# Mutating a nanobody against a RelE/ParE family toxin

A loop glycine, with no side chain to cover its backbone, lies in the binding site of our target, a RelE/ParE family toxin from a type II toxin-antitoxin system. Polar loop residues follow it, and neighbouring strands supply hydrophobic side chains. The binder is a nanobody of 115 residues. All structures and changes in binding described here are computed, not measured.

Target sequence: MGYTTRFTPAAQREMLKIPRPDAVRILHRLTDLQKAMDAGDTSAFDIKALQGHSSRLRLRVADYRVVYTVEDGRLIVWVLAVGNRRDIYRQIP

Starting nanobody: QLQLVESGGGLVQAGGSMRLSCAASRNILVYWHGWHRQAPGKQRELVAKIFVPLTNYADSVKGRFTISRDNTKNTVYLQMNSLKVEDTAVYYCAASLNGRKPDYWGQGTQVTVSS

Computed backbone of the complex, before any changes:
Amino acid sequence: MGYTTRFTPAAQREMLKIPRPDAVRILHRLTDLQKAMDAGDTSAFDIKALQGHSSRLRLRVADYRVVYTVEDGRLIVWVLAVGNRRDIYRQIP
Amino acid sequence: QLQLVESGGGLVQAGGSMRLSCAASRNILVYWHGWHRQAPGKQRELVAKIFVPLTNYADSVKGRFTISRDNTKNTVYLQMNSLKVEDTAVYYCAASLNGRKPDYWGQGTQVTVSS
């Protein structure tokens, strides 16, 4: 069994606000991330573990930041943001 | 700072079994946890790693070793069965964000398999 990706309603709304080519790029990158996780090597991705919560991760795709959590074989996308916005971290558990 | 503490090593006869434990100082669900080993004069090598439900094993230990994780205790285990003299090494617990390069290491525990 491999990892699956889901978007929160808030993350889905943010995806609708950005240019469509950027949204497509983010979706493709997340699919590639899922494959890399299944292969046990995500070194080709710009990922950081976020302070203050052991399950929170940040993936950078061009100028976008994708904040996600990992649990029980799932990647749950909580927030999509442009640039370095600290308030986005208040929206995840 | 994440700390990893190994236990369970020692001396065992070939064909025997041993279980190693690695206690983490806090919950780190976002890391691959794994075991590496280094025999005298050899390079350190991956033995097994886990990111539930995913596991990865070195070919030399498949079918003999099992890695598992107890989330309630922040502890990773390595069950080693059908031990061979070639399994003699210092075993290190490790945690890796990307699954390839460990970010944190334990101090190691000696496993010696006698014939």

Numbering runs sequentially along each chain, without an antibody scheme. At the start, the binder's Trp32 lies against that glycine, target Gly40, and all three binding loops, CDR1 to CDR3, touch the toxin.

## F51P

The mutation is F51P, and the mutant is predicted to bind about as tightly as the starting design. In CDR2, Phe51 rests against target Met37 and Val70. Proline only grazes target Tyr3 and Asp72, while binder Pro53 gains packing with target Met1 and binder Leu54 leaves Tyr3. These shifts may offset one another. Phe51 stays.

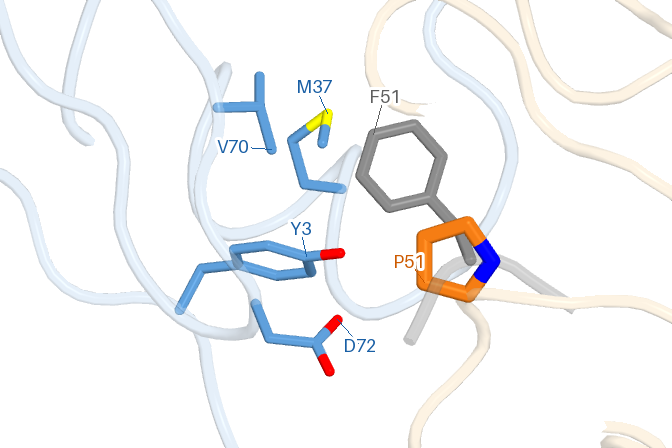
F51P, with the old side chain in gray, the new one in orange, and target Tyr3, Met37, Val70 and Asp72 in blue. The close-ups each come from a single predicted structure, whose polar contacts are dashed; a bond that most other predictions lack is treated as absent in the text.

## R100Y

The R100Y mutant is modelled as a far worse binder than the best design so far. Arg100, in CDR3, forms a salt bridge with target Asp41 and a hydrogen bond to target Ser43. Tyrosine has no positive charge to offer the aspartate, a plausible reason why this mutant cannot be placed reliably on the toxin.

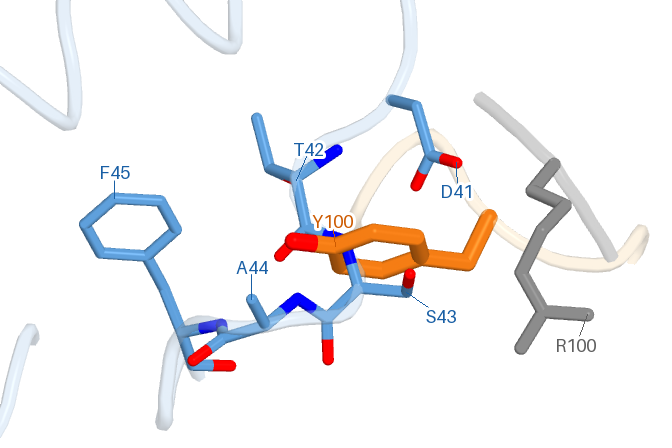
R100Y laid onto the earlier pose, beside target Asp41, Thr42 and Ser43.

## L97I

With L97I, binding is expected to stay about the same. Leu97 in CDR3 sits against target Ile47 and Lys48, whereas isoleucine meets target Leu57. The two isomers appear to trade one nonpolar contact for another, and leucine is kept.

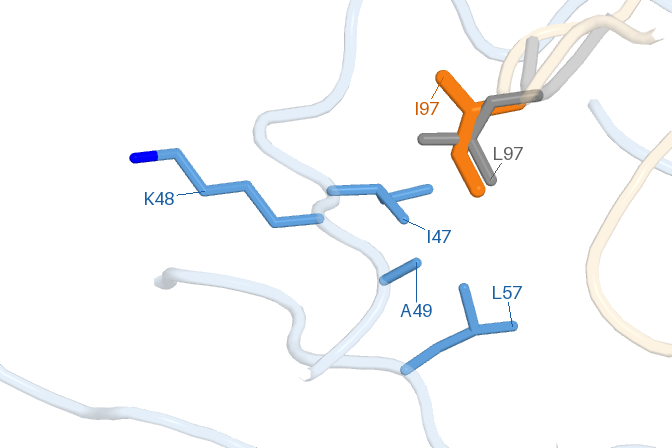
L97I among target Ile47, Lys48, Ala49 and Leu57.

## L54D+L97V

Here the pair is L54D+L97V, and predicted binding is far looser. Leu54 in CDR2 had contacted target Tyr3 and Asp38, and binder Leu97 the target's Ile47 and Lys48. Aspartate might repel Asp38, and valine might be too short, but there is no dependable model and either mutation could be responsible.

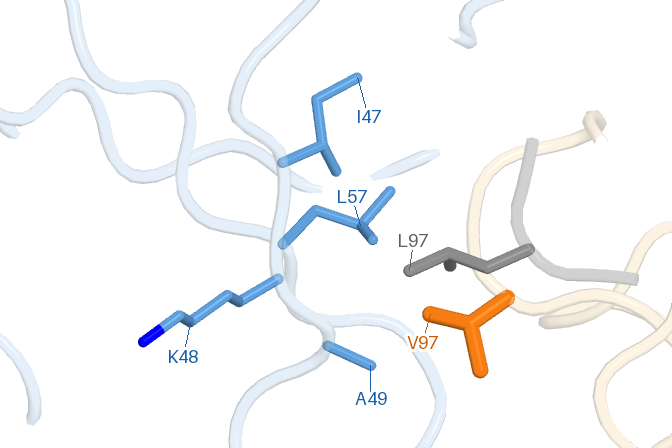
L97V laid onto the earlier pose, near target Ile47, Lys48 and Leu57.

## L54F

The L54F mutant is computed to be about as good a binder as the best design so far. Phenylalanine keeps leucine's contact with target Asp38 and exchanges target Tyr3 for Met37. There seems to be room for a larger hydrophobic group, though little reward for it, so Leu54 remains.

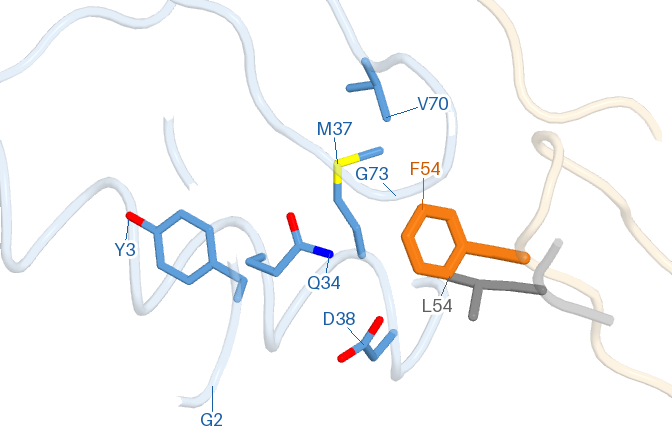
L54F with target Tyr3, Met37, Asp38 and Val70.

## R100G

Making R100G is expected to compromise binding severely. Glycine has no side chain to reach target Asp41 or Ser43, and no convincing complex emerges. Since both a large and a tiny neutral replacement fare badly, arginine's charge and hydrogen bonding probably matter more than its bulk.

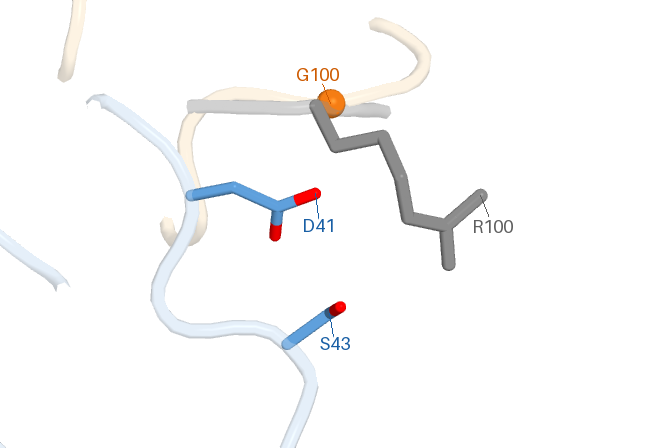
R100G beside target Asp41 and Ser43.

## P53E

The mutation is P53E, and the result is a tighter predicted binder. Pro53 in CDR2 only brushes the toxin. Glutamate lies against target Met1 and Asp72 and hydrogen-bonds to the backbone of Gly73, while binder Val52 gains contact with target Val70 and Glu71. A closer fit of the loop may outweigh having acids side by side. P53E is carried forward.

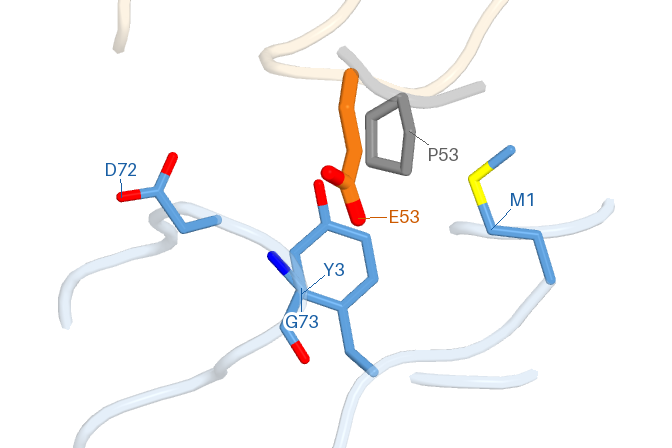
P53E with target Met1, Tyr3, Asp72 and Gly73.

## W32S

The W32S mutant is predicted to bind far worse than the best design so far, which now carries Glu53. Trp32 in CDR1 covers target Gly40, where the lack of a side chain lets a flat ring approach the backbone. Serine probably cannot replace that surface, and the mutant's placement is uncertain.

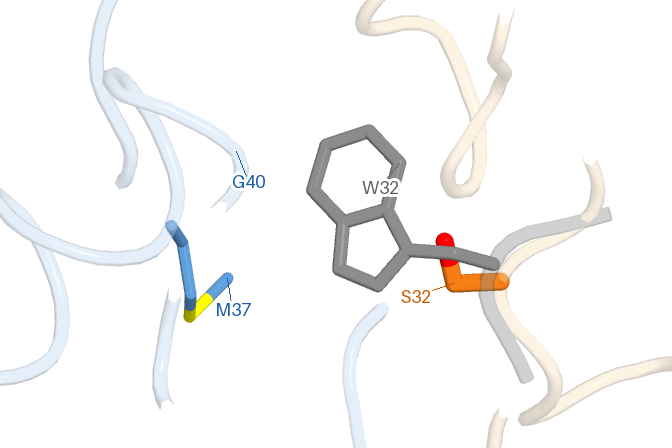
W32S laid onto the earlier pose, with target Met37 and Gly40.

## V30L

With V30L, binding is expected to suffer greatly. Val30 in CDR1 fits among target Ala49, Ser55 and Leu57. Leucine is also hydrophobic, but longer and differently branched, so crowding is a reasonable guess, although no trustworthy structure confirms it.

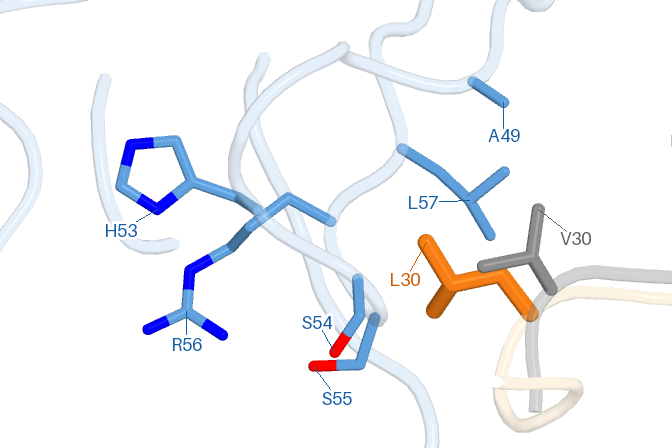
V30L laid onto the earlier pose, among target Ala49, Ser55 and Leu57.

## E53D+N98H

The pair under test is E53D+N98H, and modelled binding is tighter. In CDR2, Asp53 loses glutamate's contacts and sits near the like charge of target Asp72. In CDR3, His98 keeps asparagine's backbone pairing with target Thr42 and contact with Ser43, adds hydrogen bonding to Thr42, and packs against Thr42 and Ile47. The contacts make histidine the likelier contributor, but neither mutation is tested alone. Both are kept.

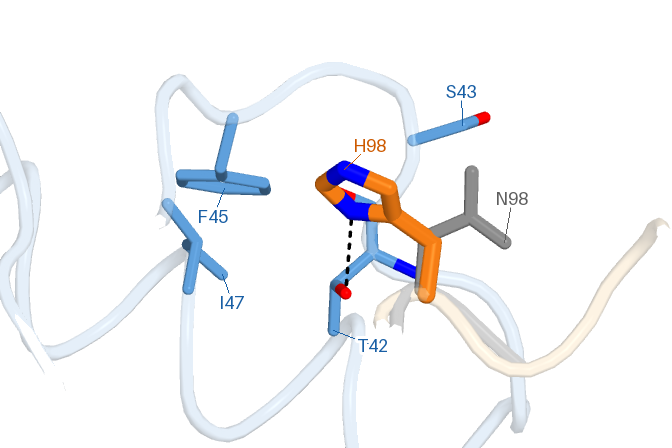
N98H with target Thr42, Ser43, Phe45 and Ile47.

## H98W

The H98W mutant is computed to be a far worse binder than the best design so far, now with Asp53 and His98. It finds no well-defined position on the toxin. Tryptophan's double ring may be too large to reproduce histidine's hydrogen bonding with target Thr42.

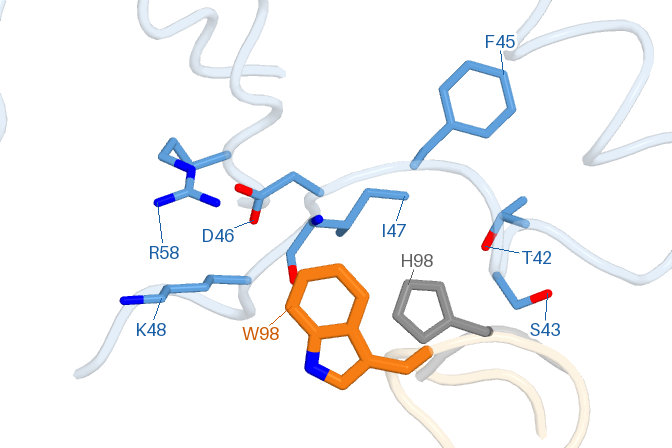
H98W laid onto the earlier pose, near target Thr42, Ser43 and Ile47.

## Y31V

Introducing Y31V is expected to weaken binding sharply. Tyr31 in CDR1 makes only glancing contact with target Ala49, and the mutant yields no reliable complex, so the contacts do not explain the loss. The tyrosine might help shape its own loop.

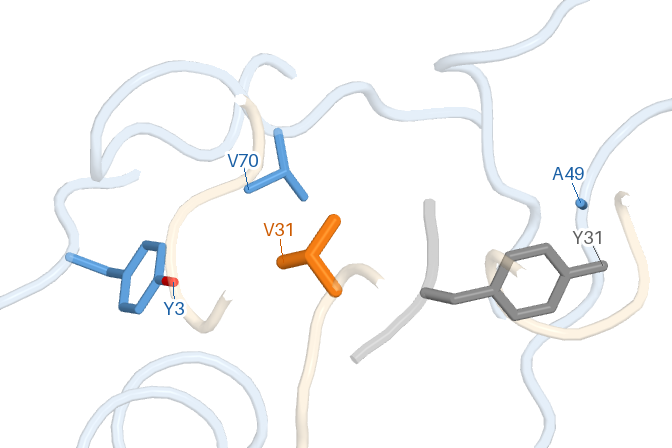
Y31V with target Tyr3, Ala49 and Val70.

## L54N+H98N

The mutations are L54N+H98N, and predicted binding is far looser. Binder Leu54 had rested on target Tyr3 and Met37, and His98 had bonded to target Thr42. The new contacts cannot be assigned. Earlier designs dock with Asn98, which casts suspicion on the polar residue at 54 without isolating its effect.

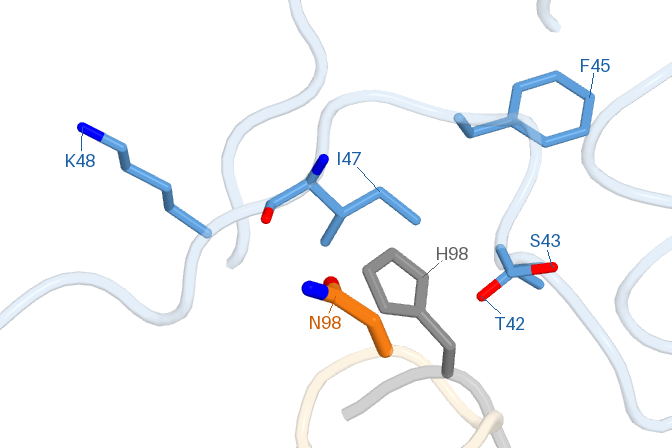
H98N laid onto the earlier pose, beside target Thr42, Ser43 and Ile47.

## L97H+G99N

The L97H+G99N mutant is modelled as a far worse binder, with no settled docking arrangement. In CDR3, Leu97 had leaned on target Ile47 while Gly99 skimmed target Gly40. Histidine may be too polar for the isoleucine, or the loop may need glycine's small size and flexibility.

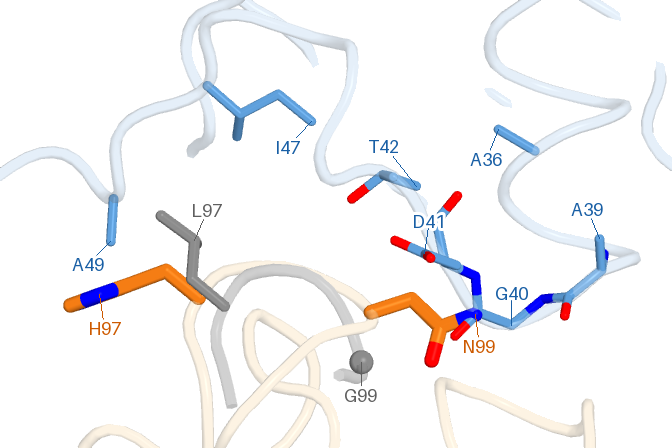
L97H+G99N laid onto the earlier pose, with target Gly40, Asp41, Thr42 and Ile47.

## L29D

With L29D, binding is expected to improve. Leu29 in CDR1 packs against target Ser55, which aspartate scarcely reaches. The added contacts appear in CDR2, where binder Val52 and Asp53 both settle against target Asp72, so the benefit may be indirect. Asp29 joins Asp53 and His98 in the best design so far.

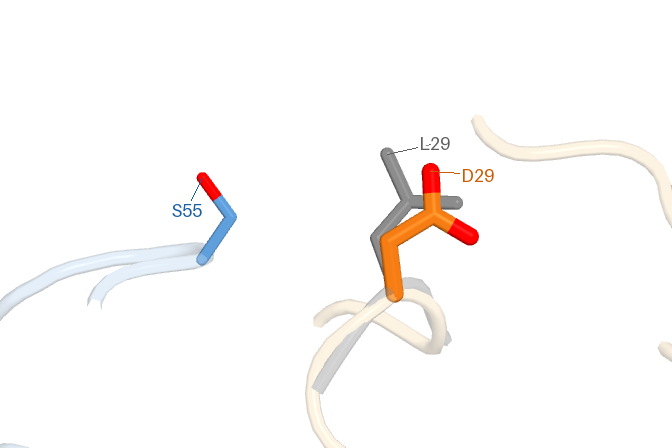
L29D beside target Ser55.

## D53Y+H98Y

The pair is D53Y+H98Y, and computed binding is far looser. Binder Tyr53 gives up aspartate's hydrogen bond to target Tyr3, but packs along Tyr3 and Glu71 to Gly73 and bonds to the Gly73 backbone. Binder Tyr98 retains the backbone pairing with target Thr42 and bonds to the backbone of Ile47, but loses histidine's side-chain bonds to Thr42. The lost bonds may be worth more than the new contacts, though the two mutations cannot be separated.

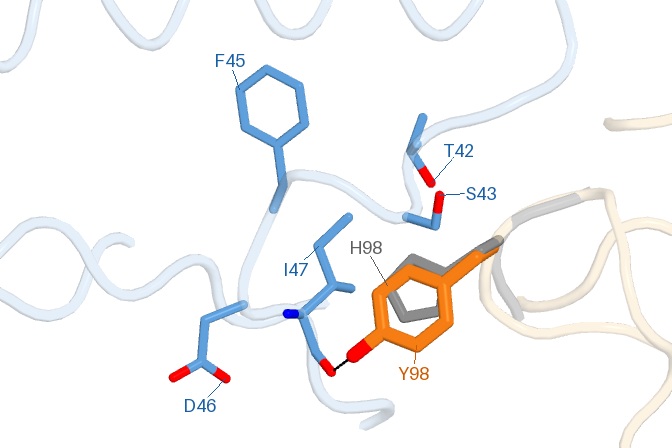
H98Y with target Thr42, Ser43, Phe45 and Ile47.

## D29Q+H98Q

The D29Q+H98Q mutant is predicted to bind far worse than the best design so far. Binder Gln29 gains a hydrogen bond to target Ser54 and packing on Ser55. Binder Gln98 bonds to the target backbone at Thr42 and Phe45, but lacks histidine's bond to the Thr42 side chain and its contact with Ile47. Binder Leu97 also leaves Ile47, and target Asp72 loses both binder Val52 and a salt bridge from framework Arg69. These scattered losses may outweigh the gains.

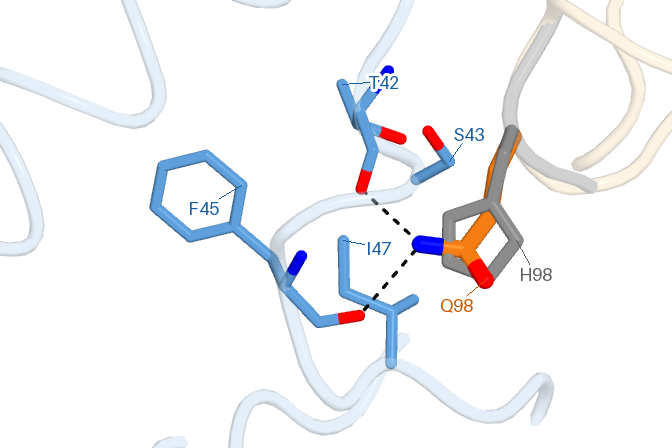
H98Q with target Thr42, Ser43, Phe45 and Ile47.

## D29G+L97F

Making D29G+L97F is expected to impair binding greatly. Binder Gly29, like aspartate, hardly meets the toxin, while Phe97 spreads beyond target Ile47 to Lys48, Ala49 and Leu57. Yet binder Val52 parts from target Glu71 and Asp72, and binder Arg69 loses its salt bridge. The larger ring may shift the nanobody, or glycine may loosen CDR1. Neither mutation is kept.

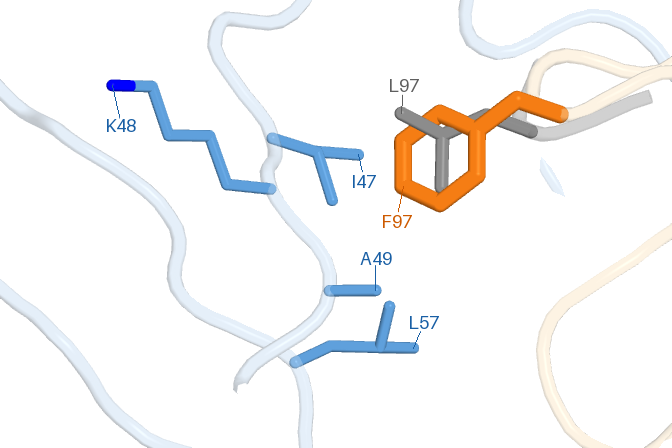
L97F among target Ile47, Lys48, Ala49 and Leu57.

## L29D+P53D+N98H

The best design overall carries L29D+P53D+N98H and is predicted to bind far better than the start, with moderate confidence in the modelled interface.

Final sequence: QLQLVESGGGLVQAGGSMRLSCAASRNIDVYWHGWHRQAPGKQRELVAKIFVDLTNYADSVKGRFTISRDNTKNTVYLQMNSLKVEDTAVYYCAASLHGRKPDYWGQGTQVTVSS

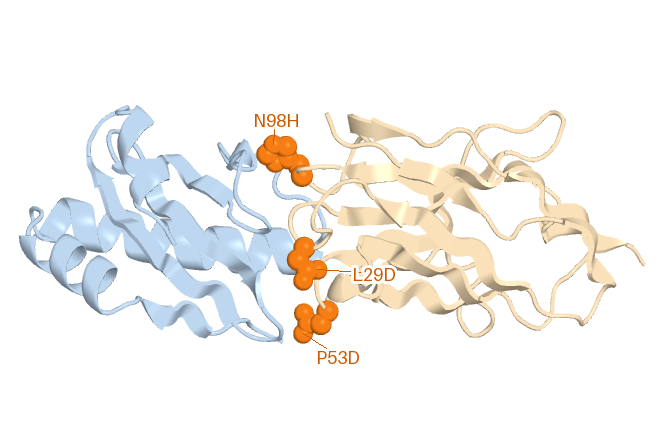
The whole final complex, with the target in pale blue, the binder in pale orange and the side chains of L29D+P53D+N98H as orange spheres.

## What this target wants from a binder

Along the target loop from Gly40 to Ser43, the predictions favor a broad ring at binder position 32, arginine at 100 beside target Asp41, and histidine at 98 bonding to target Thr42. Histidine arrives as part of a pair, but every mutant that replaces it fares far worse. Arg100 still packs against Asp41 in the final model, although its initial salt bridge is absent.

At the hydrophobic contacts, they favor compact valine at binder position 30, leucine or phenylalanine at 54, and leucine or isoleucine at 97. Tyr31 is worth keeping despite its slight contact, whereas position 51 tolerates proline. Aspartate at 29 and an acid at 53 are favored too, and both accompany closer packing of CDR2 around target Asp72.

The predictions argue against putting neutral residues at binder position 100, shrinking 31 or 32, or enlarging 30 or 98. Polar residues at 54 and valine, histidine or phenylalanine at 97 also look risky, though that evidence comes only from double mutants. Extra contacts at a mutated position are not enough to recommend it, so check what the rest of the interface gives up.